# Side-chain swaps in a nanobody against a bacterial YtkA-like protein

The target is a bacterial YtkA-like domain-containing protein.

Target sequence: MSSRMNSVPDELDTSTSLLSENGLFKVTYSIPDEPIPINTMQSWILHVETPDGLPVENAQINVDGDMPQHGHGLPTRPQVTEYLGNGDYKVEGLKFHMQGWWIVEFDITAQDKSDHVTFNLVLTQ

Starting nanobody, numbered sequentially along the chain: EVQLVESGGGLVQAGESLRLSCAASGSISGARTVGWYRQPPGKQREGVAAILRGGLIWYAESVKGRFAISKANAKNTVYLQMNSLRPEDTAVYYCKVKLPRQDYWGQGTQVTVSS

This is the structural model for those sequences.
Amino acid sequence: MSSRMNSVPDELDTSTSLLSENGLFKVTYSIPDEPIPINTMQSWILHVETPDGLPVENAQINVDGDMPQHGHGLPTRPQVTEYLGNGDYKVEGLKFHMQGWWIVEFDITAQDKSDHVTFNLVLTQ
Amino acid sequence: EVQLVESGGGLVQAGESLRLSCAASGSISGARTVGWYRQPPGKQREGVAAILRGGLIWYAESVKGRFAISKANAKNTVYLQMNSLRPEDTAVYYCKVKLPRQDYWGQGTQVTVSS
């Protein structure tokens, strides 16, 4: 079947666990169901630890997303609503209203240090 | 607040080149995504090219090999080099910059490619 003109880039790193840009945090997201549902409000658990594997507590985390191919962001305003302990944060209000390539970004500030991580999602039906 | 102003558009013949510039009124060094989008006459706005945080560059298939996006952080400017222009590239071209708190769009610059 022929694809749309603007196919998803082939070399995207879709890992669910990444080291942040400056190496300050190791960040992992978890979803309750696979695959990630399209156009459905959902919650993720975001795990934040030091590179040495120690949980990061009391982080301030900002959440955002975008579709670079379309130039629009998330249809919602996701945010961290709860610290769950052991470096786990509940992220609520995520909704990916169309299939394709999304990025989800987290800015993390803890212990007077800040860093950034970007996850790629390729959402299909 | 950041304002974006596109320039470099105009009327050209097929096969010619244009270079679009998008000057930002503030720093874009922290931009999450910068990109060029276009709206052809009577059609929806579509993506042309983007630079993501971390340096990944994406191009629409219709422009790949002909267009090149770049960013000069020291000049707070995003560029689109458009080579081998075709009539179907005719559109209003918009610059977009995504910063941590909000997205900014330029007002657009017209590119018209005659056969």

Every structure and every change in binding described here is predicted, and none is measured.

Design 1. When Lys96Met is applied to CDR3 of the starting nanobody, the first template, predicted binding weakens. Lysine forms a salt bridge with target Asp66, and both touches target Gly71 and hydrogen-bonds to its backbone. Methionine has similar reach but no charged amine, which probably explains why it keeps none of these contacts. The template stands.

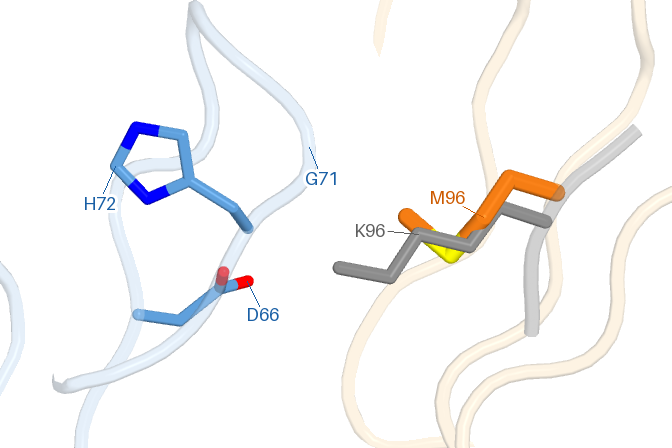
Lys96Met near target Asp66, Gly71 and His72, with the old side chain gray, the new one orange and target residues blue. These views use one predicted model apiece and draw its polar contacts as dashes; the text counts only contacts that most of the models share.

Design 2. With the template as the baseline, Arg32Asn in CDR1 raises predicted affinity. Arginine pairs with target Glu105 and Asp107; asparagine gives up both salt bridges but lies against Glu105 and hydrogen-bonds to it. The backbone of binder Arg101 also gains a hydrogen bond to target Asp64. A compact polar group may fit here better, despite the acidic surroundings. This becomes the template.

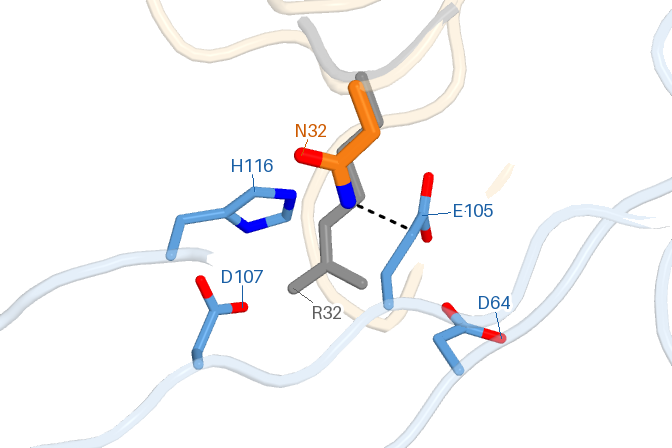
Arg32Asn with target Asp64, Glu105, Asp107 and His116.

Design 3. For Thr33Ile in CDR1 with Pro100Ser in CDR3, the computed outcome is positive for binding. Threonine only grazes the target, whereas the larger isoleucine rests against its Asp66 and Ile103. Serine loses proline's faint contact with target Asp107. Binder Lys98 gains a salt bridge to target Asp66, although binder Asp103 now sits near that like charge, and binder Arg101 trades its new hydrogen bond for contact with target Asn62. Better packing is a plausible cause, but neither swap is isolated. Both enter the template.

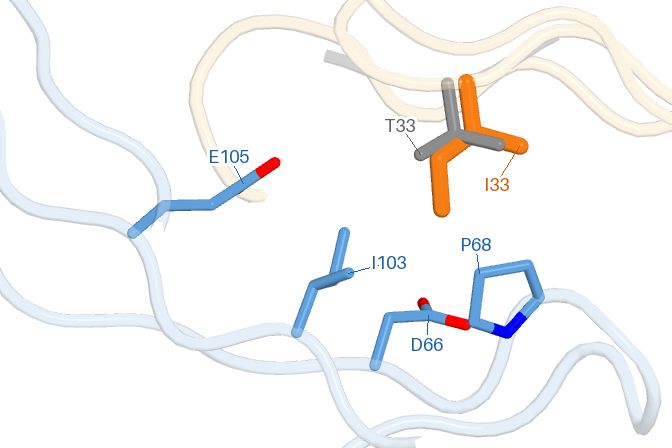
Thr33Ile with target Asp66, Pro68, Ile103 and Glu105.

Design 4. According to the model, Arg53Thr in CDR2 with Lys96His likely diminishes binding greatly. Threonine still meets target His116 but loses the salt bridge to Glu21. Histidine, shorter than lysine and mostly neutral, loses the bridge to target Asp66 and only brushes Gly71. Binder Leu56 also leaves target Trp101. Removing charge pairs at separate sites probably compounds the damage, and neither swap is kept.

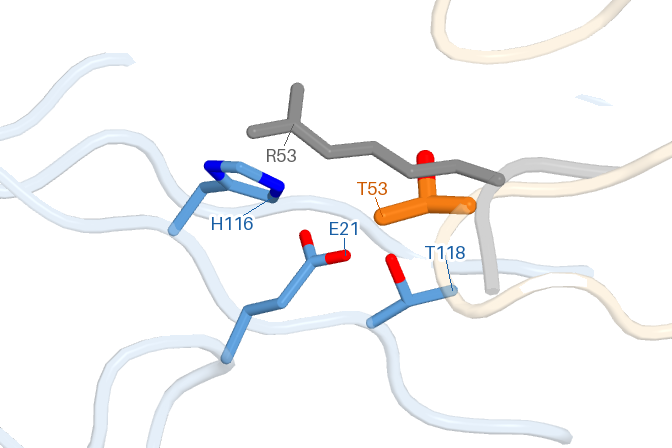
Arg53Thr with target Glu21, His116 and Thr118.

Design 5. Leu52Thr with Arg53His, both in CDR2, is predicted to impair binding severely. Leucine spans target Pro68 and Trp101, while threonine reaches only Trp101. Histidine keeps contact with target His116 and Glu21, but a hydrogen bond replaces the salt bridge. Less nonpolar cover and the missing charge may both contribute. The template stands.

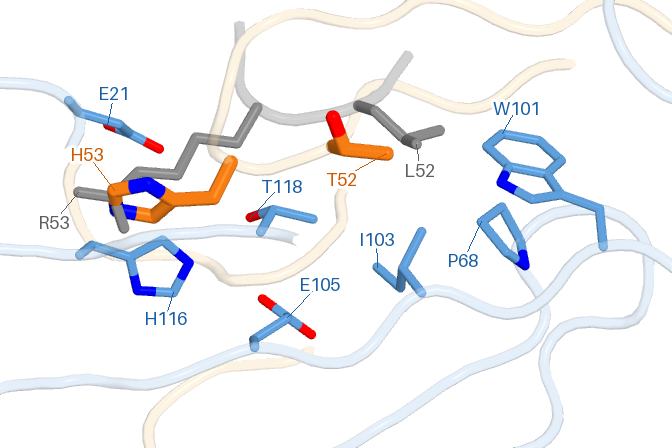
Leu52Thr and Arg53His with target Glu21, Pro68, Trp101, Ile103 and His116.

Design 6. On modelling, Leu52Tyr with Arg53Asn seems to hurt binding. Tyrosine, though larger than leucine, also holds target Trp101 and loses Pro68, which suggests that shape matters more than bulk. Asparagine exchanges target Glu21 and His116 for Thr118, and binder Leu56 slips off target Trp101. Both swaps are dropped.

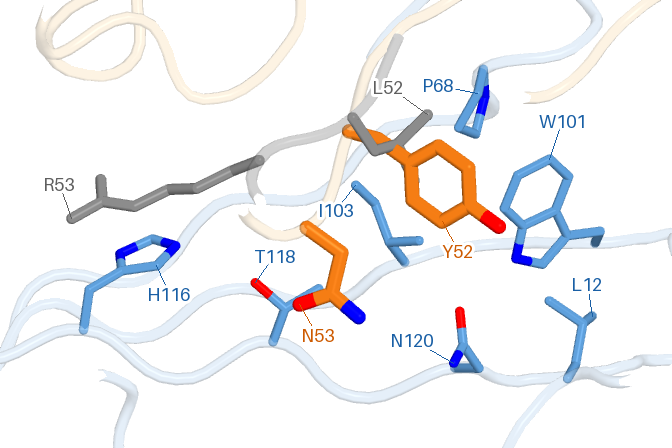
Leu52Tyr and Arg53Asn with target Pro68, Trp101, Ile103, His116 and Thr118.

Design 7. When Leu99Ile is applied in CDR3, binding should persist about unchanged. Neither isomer makes lasting contact with the target. Binder Lys98 gains a hydrogen bond to the backbone of target Gly65, without evident benefit. The template keeps leucine.

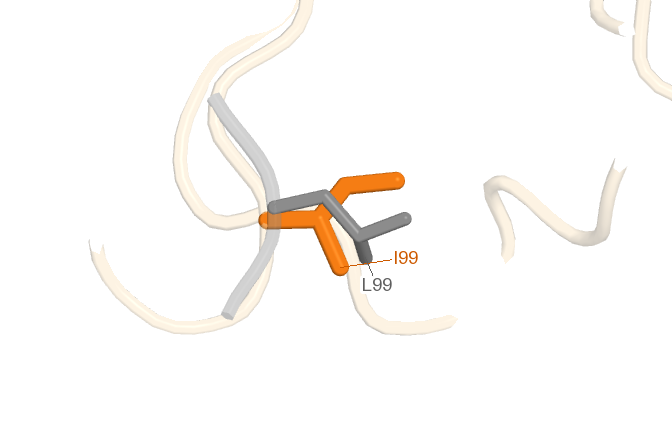
Leu99Ile, with no target residue close enough to be drawn.

Design 8. Relative to the template, Ser29Ala in CDR1 with Gly54Thr in CDR2 raises predicted affinity. Position 29 stays off the interface with either residue, while threonine supplies a side chain where glycine has none and settles against target Thr118. That contact may account for the gain, though an indirect effect of alanine cannot be excluded. Both swaps join the template.

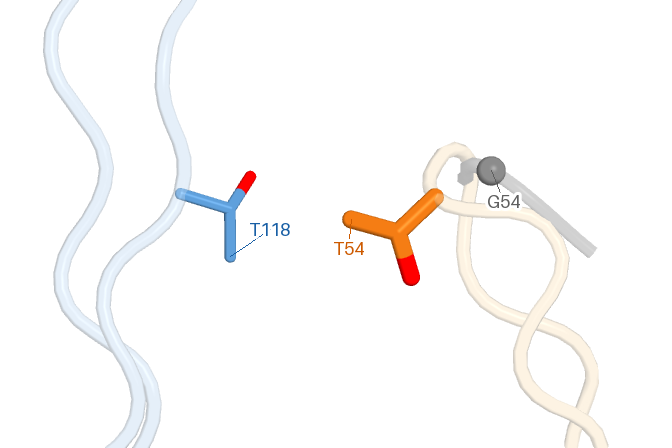
Gly54Thr with target Thr118.

Design 9. For Leu56Asn in CDR2 with Arg101Gln in CDR3, the computed outcome is negative for binding. Polar asparagine gives up leucine's contact with the ring of target Trp101. Glutamine stays against target Asp64 and hydrogen-bonds to the Val63 backbone, but lacks arginine's contact with Asn62 and its salt bridge to Asp107. Either loss could be responsible, and the template stands.

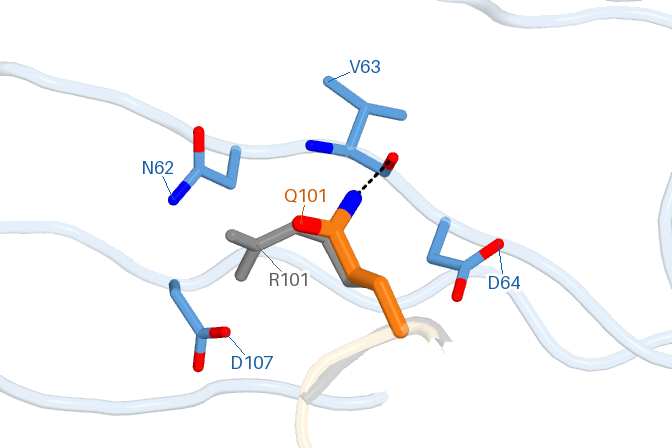
Arg101Gln with target Asn62, Val63, Asp64 and Asp107.

Design 10. By the model's account, Tyr59Phe in CDR2 likely has no effect on binding. The swap removes a hydroxyl from a ring that has no steady partner on the target, and phenylalanine finds none either. Tyrosine stays.

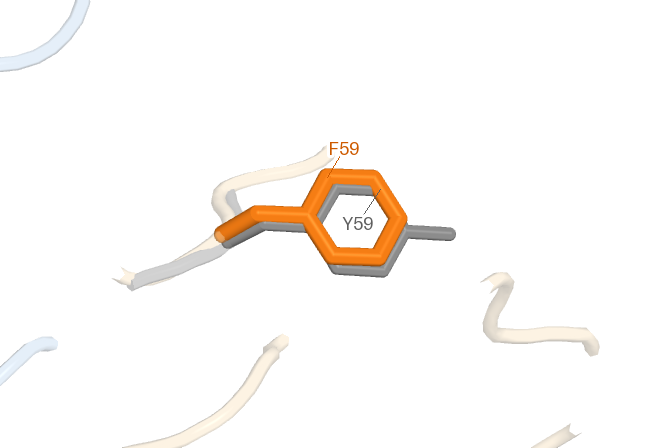
Tyr59Phe, with no target residue near enough to appear.

Design 11. Asn32Ser with Thr54Gly is predicted to leave binding about where it is. Serine preserves the hydrogen bond to target Glu105, with less packing. Glycine gives up target Thr118 and only grazes Glu21. Binder Ile33 gains target Pro68, while binder Leu52 loses a contact it has acquired with target Ile103. The Thr118 contact thus appears dispensable, at least alongside Ser32. The template is unchanged.

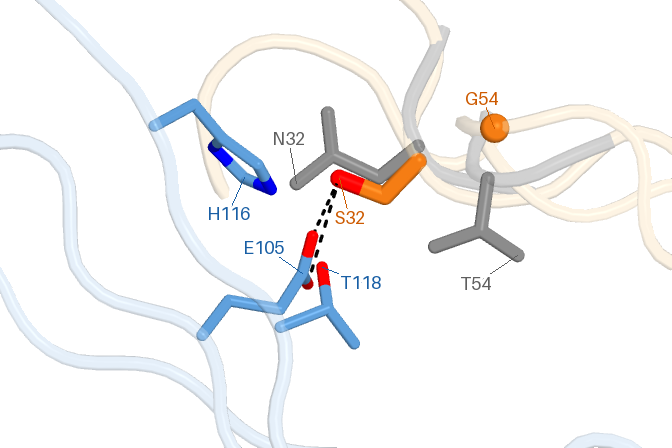
Asn32Ser and Thr54Gly with target Glu105, His116 and Thr118.

Design 12. On modelling, Ile33Val with Leu52Ser seems to hurt binding badly. Valine retains target Asp66 and Ile103 and adds Pro68, but serine keeps only Trp101 from leucine's patch of Pro68, Trp101 and Ile103. Binder Gly47 loses its backbone hydrogen bond with target Gln69, and binder Thr54 leaves target Thr118. New contacts from binder Ala50 and Lys98 do not compensate. The small polar serine is the likelier cause, though it is not tested alone. Neither swap is kept.

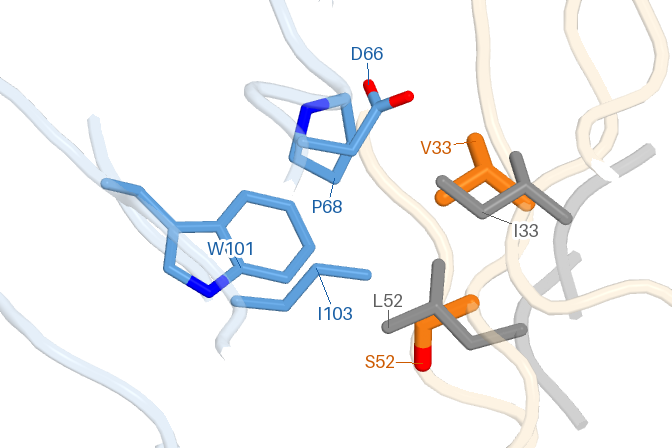
Ile33Val and Leu52Ser with target Asp66, Pro68, Trp101 and Ile103.

Design 13. When Ile33Asp is applied, predicted binding weakens. A nonpolar side chain lying on target Asp66 and Ile103 gives way to a carboxylate close to the target's acidic Asp66 and Glu105. Repulsion and lost packing probably disturb the wider interface, since binder Leu52 loses target Ile103 and binder Lys96 loses target Gly71. Isoleucine stays.

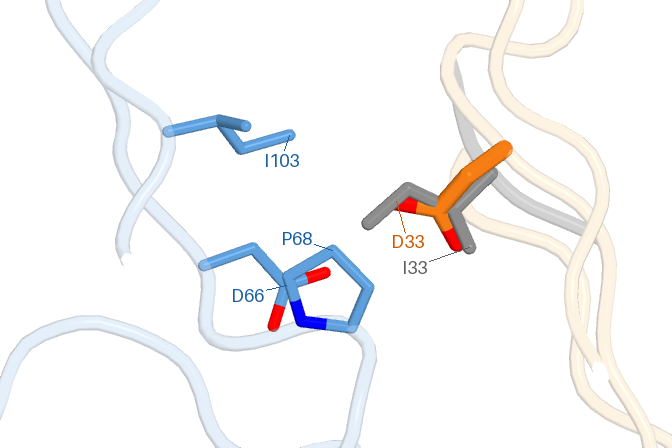
Ile33Asp with target Asp66, Pro68 and Ile103.

Design 14. Against the template, Leu52Phe with Lys98Arg in CDR3 sharply lowers predicted affinity. In the template, leucine covers the target's nonpolar patch and lysine bridges its Asp64 and Asp66. Both swaps conserve chemical character while adding bulk, but the model cannot place this complex reliably, so no contacts are available to explain the result. The template stands.

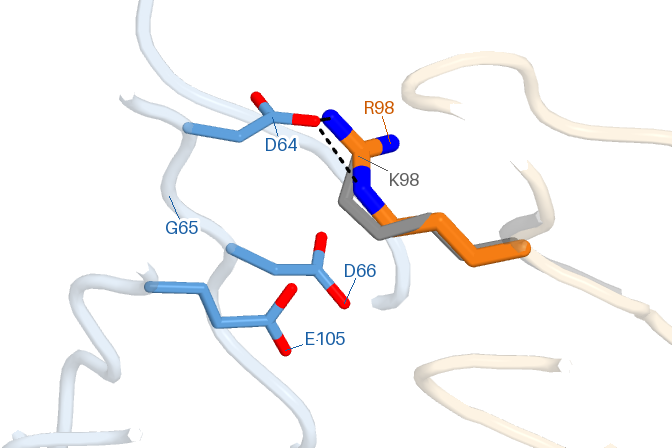
Lys98Arg with target Asp64, Gly65, Asp66 and Glu105.

Design 15. For Asn32His with Trp58Thr in CDR2, the computed outcome is negative for binding. Histidine keeps target Glu105 and adds a hydrogen bond to Asp107 and contact with His116. Tryptophan, however, covers target Pro9, Gln69 and Trp101 and hydrogen-bonds to the Ser7 backbone, and threonine retains only Trp101. Binder Ser100 and Arg101 gain hydrogen bonds, but Arg101 loses its salt bridge to target Asp107. Losing the broad ring may outweigh the polar gains, and both swaps are dropped.

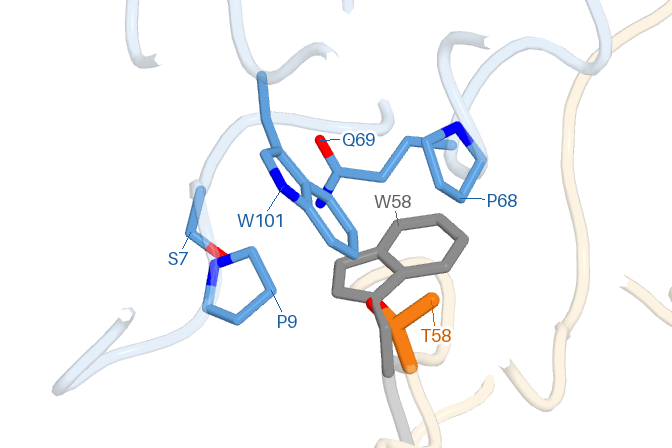
Trp58Thr with target Ser7, Pro9, Pro68, Gln69 and Trp101.

Design 16. According to the model, Leu56Ala with Asp103Tyr in CDR3 likely diminishes binding greatly. Alanine no longer reaches target Trp101. Tyrosine removes the like charge beside target Asp66, lies against that residue, and hydrogen-bonds to it and to the Gly73 backbone. Binder Lys98 gains polar links to target Gly65 and Glu105 but stops packing against Asp66, and binder Leu52 loses target Ile103. Lost nonpolar contact may contribute, but the contacts do not readily explain so large a drop. Neither swap is kept.

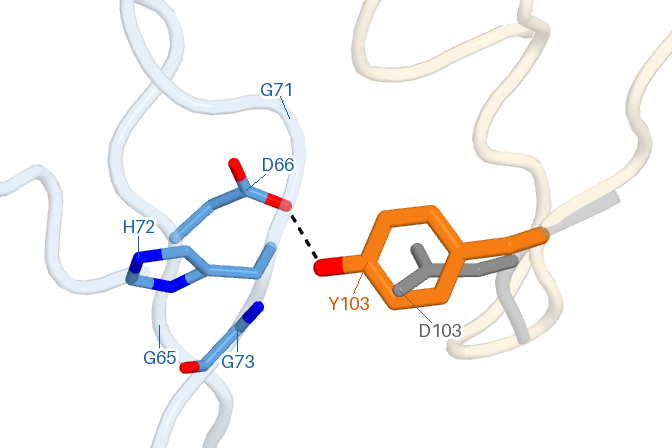
Asp103Tyr with target Gly65, Asp66, Gly71, His72 and Gly73.

The best overall is design 8, which carries Ser29Ala, Arg32Asn, Thr33Ile, Gly54Thr and Pro100Ser. It is predicted to bind far better than the starting nanobody, and its interface is modelled with confidence.

Final sequence: EVQLVESGGGLVQAGESLRLSCAASGSIAGANIVGWYRQPPGKQREGVAAILRTGLIWYAESVKGRFAISKANAKNTVYLQMNSLRPEDTAVYYCKVKLSRQDYWGQGTQVTVSS

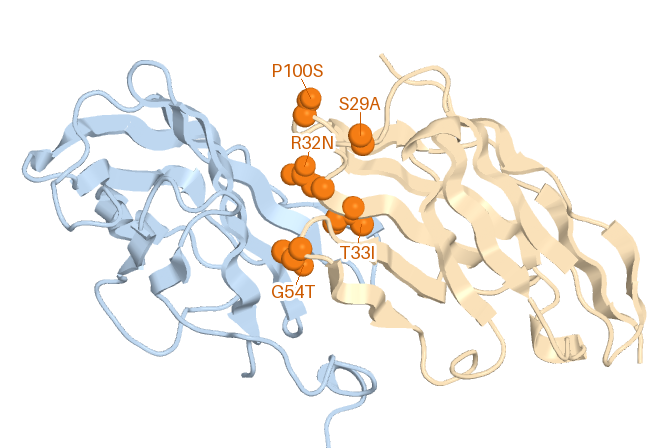
The whole final complex, with the target pale blue, the binder pale orange and side chains that differ from the start as orange spheres.

The predictions favor a binder that covers the target's Pro68, Trp101 and Ile103 with well-fitted nonpolar side chains: isoleucine at binder position 33, leucine at 52 and 56, and tryptophan at 58. They also favor positive charges facing the target's acids, with binder Lys96 at Asp66, Lys98 at Asp64 and Asp66, Arg53 at Glu21, and Arg101 at Asp107. Position 32 is the exception, where a small neutral group that hydrogen-bonds to target Glu105 is preferred. Binder framework residues Tyr37, Gly47 and Trp105 complete the interface along target Pro68 to Gly71, although none is varied. Conservative swaps at binder positions 59 and 99 make little predicted difference.

The predictions disfavor an acid at binder position 33 and the removal of lysine at 96, each shown by a single swap. On the less direct evidence of paired swaps, they also argue against smaller or aromatic residues at 52, smaller or polar ones at 56 and 58, and the loss of arginine at 53 or 101. Added hydrogen bonds do not appear to make up for lost nonpolar packing.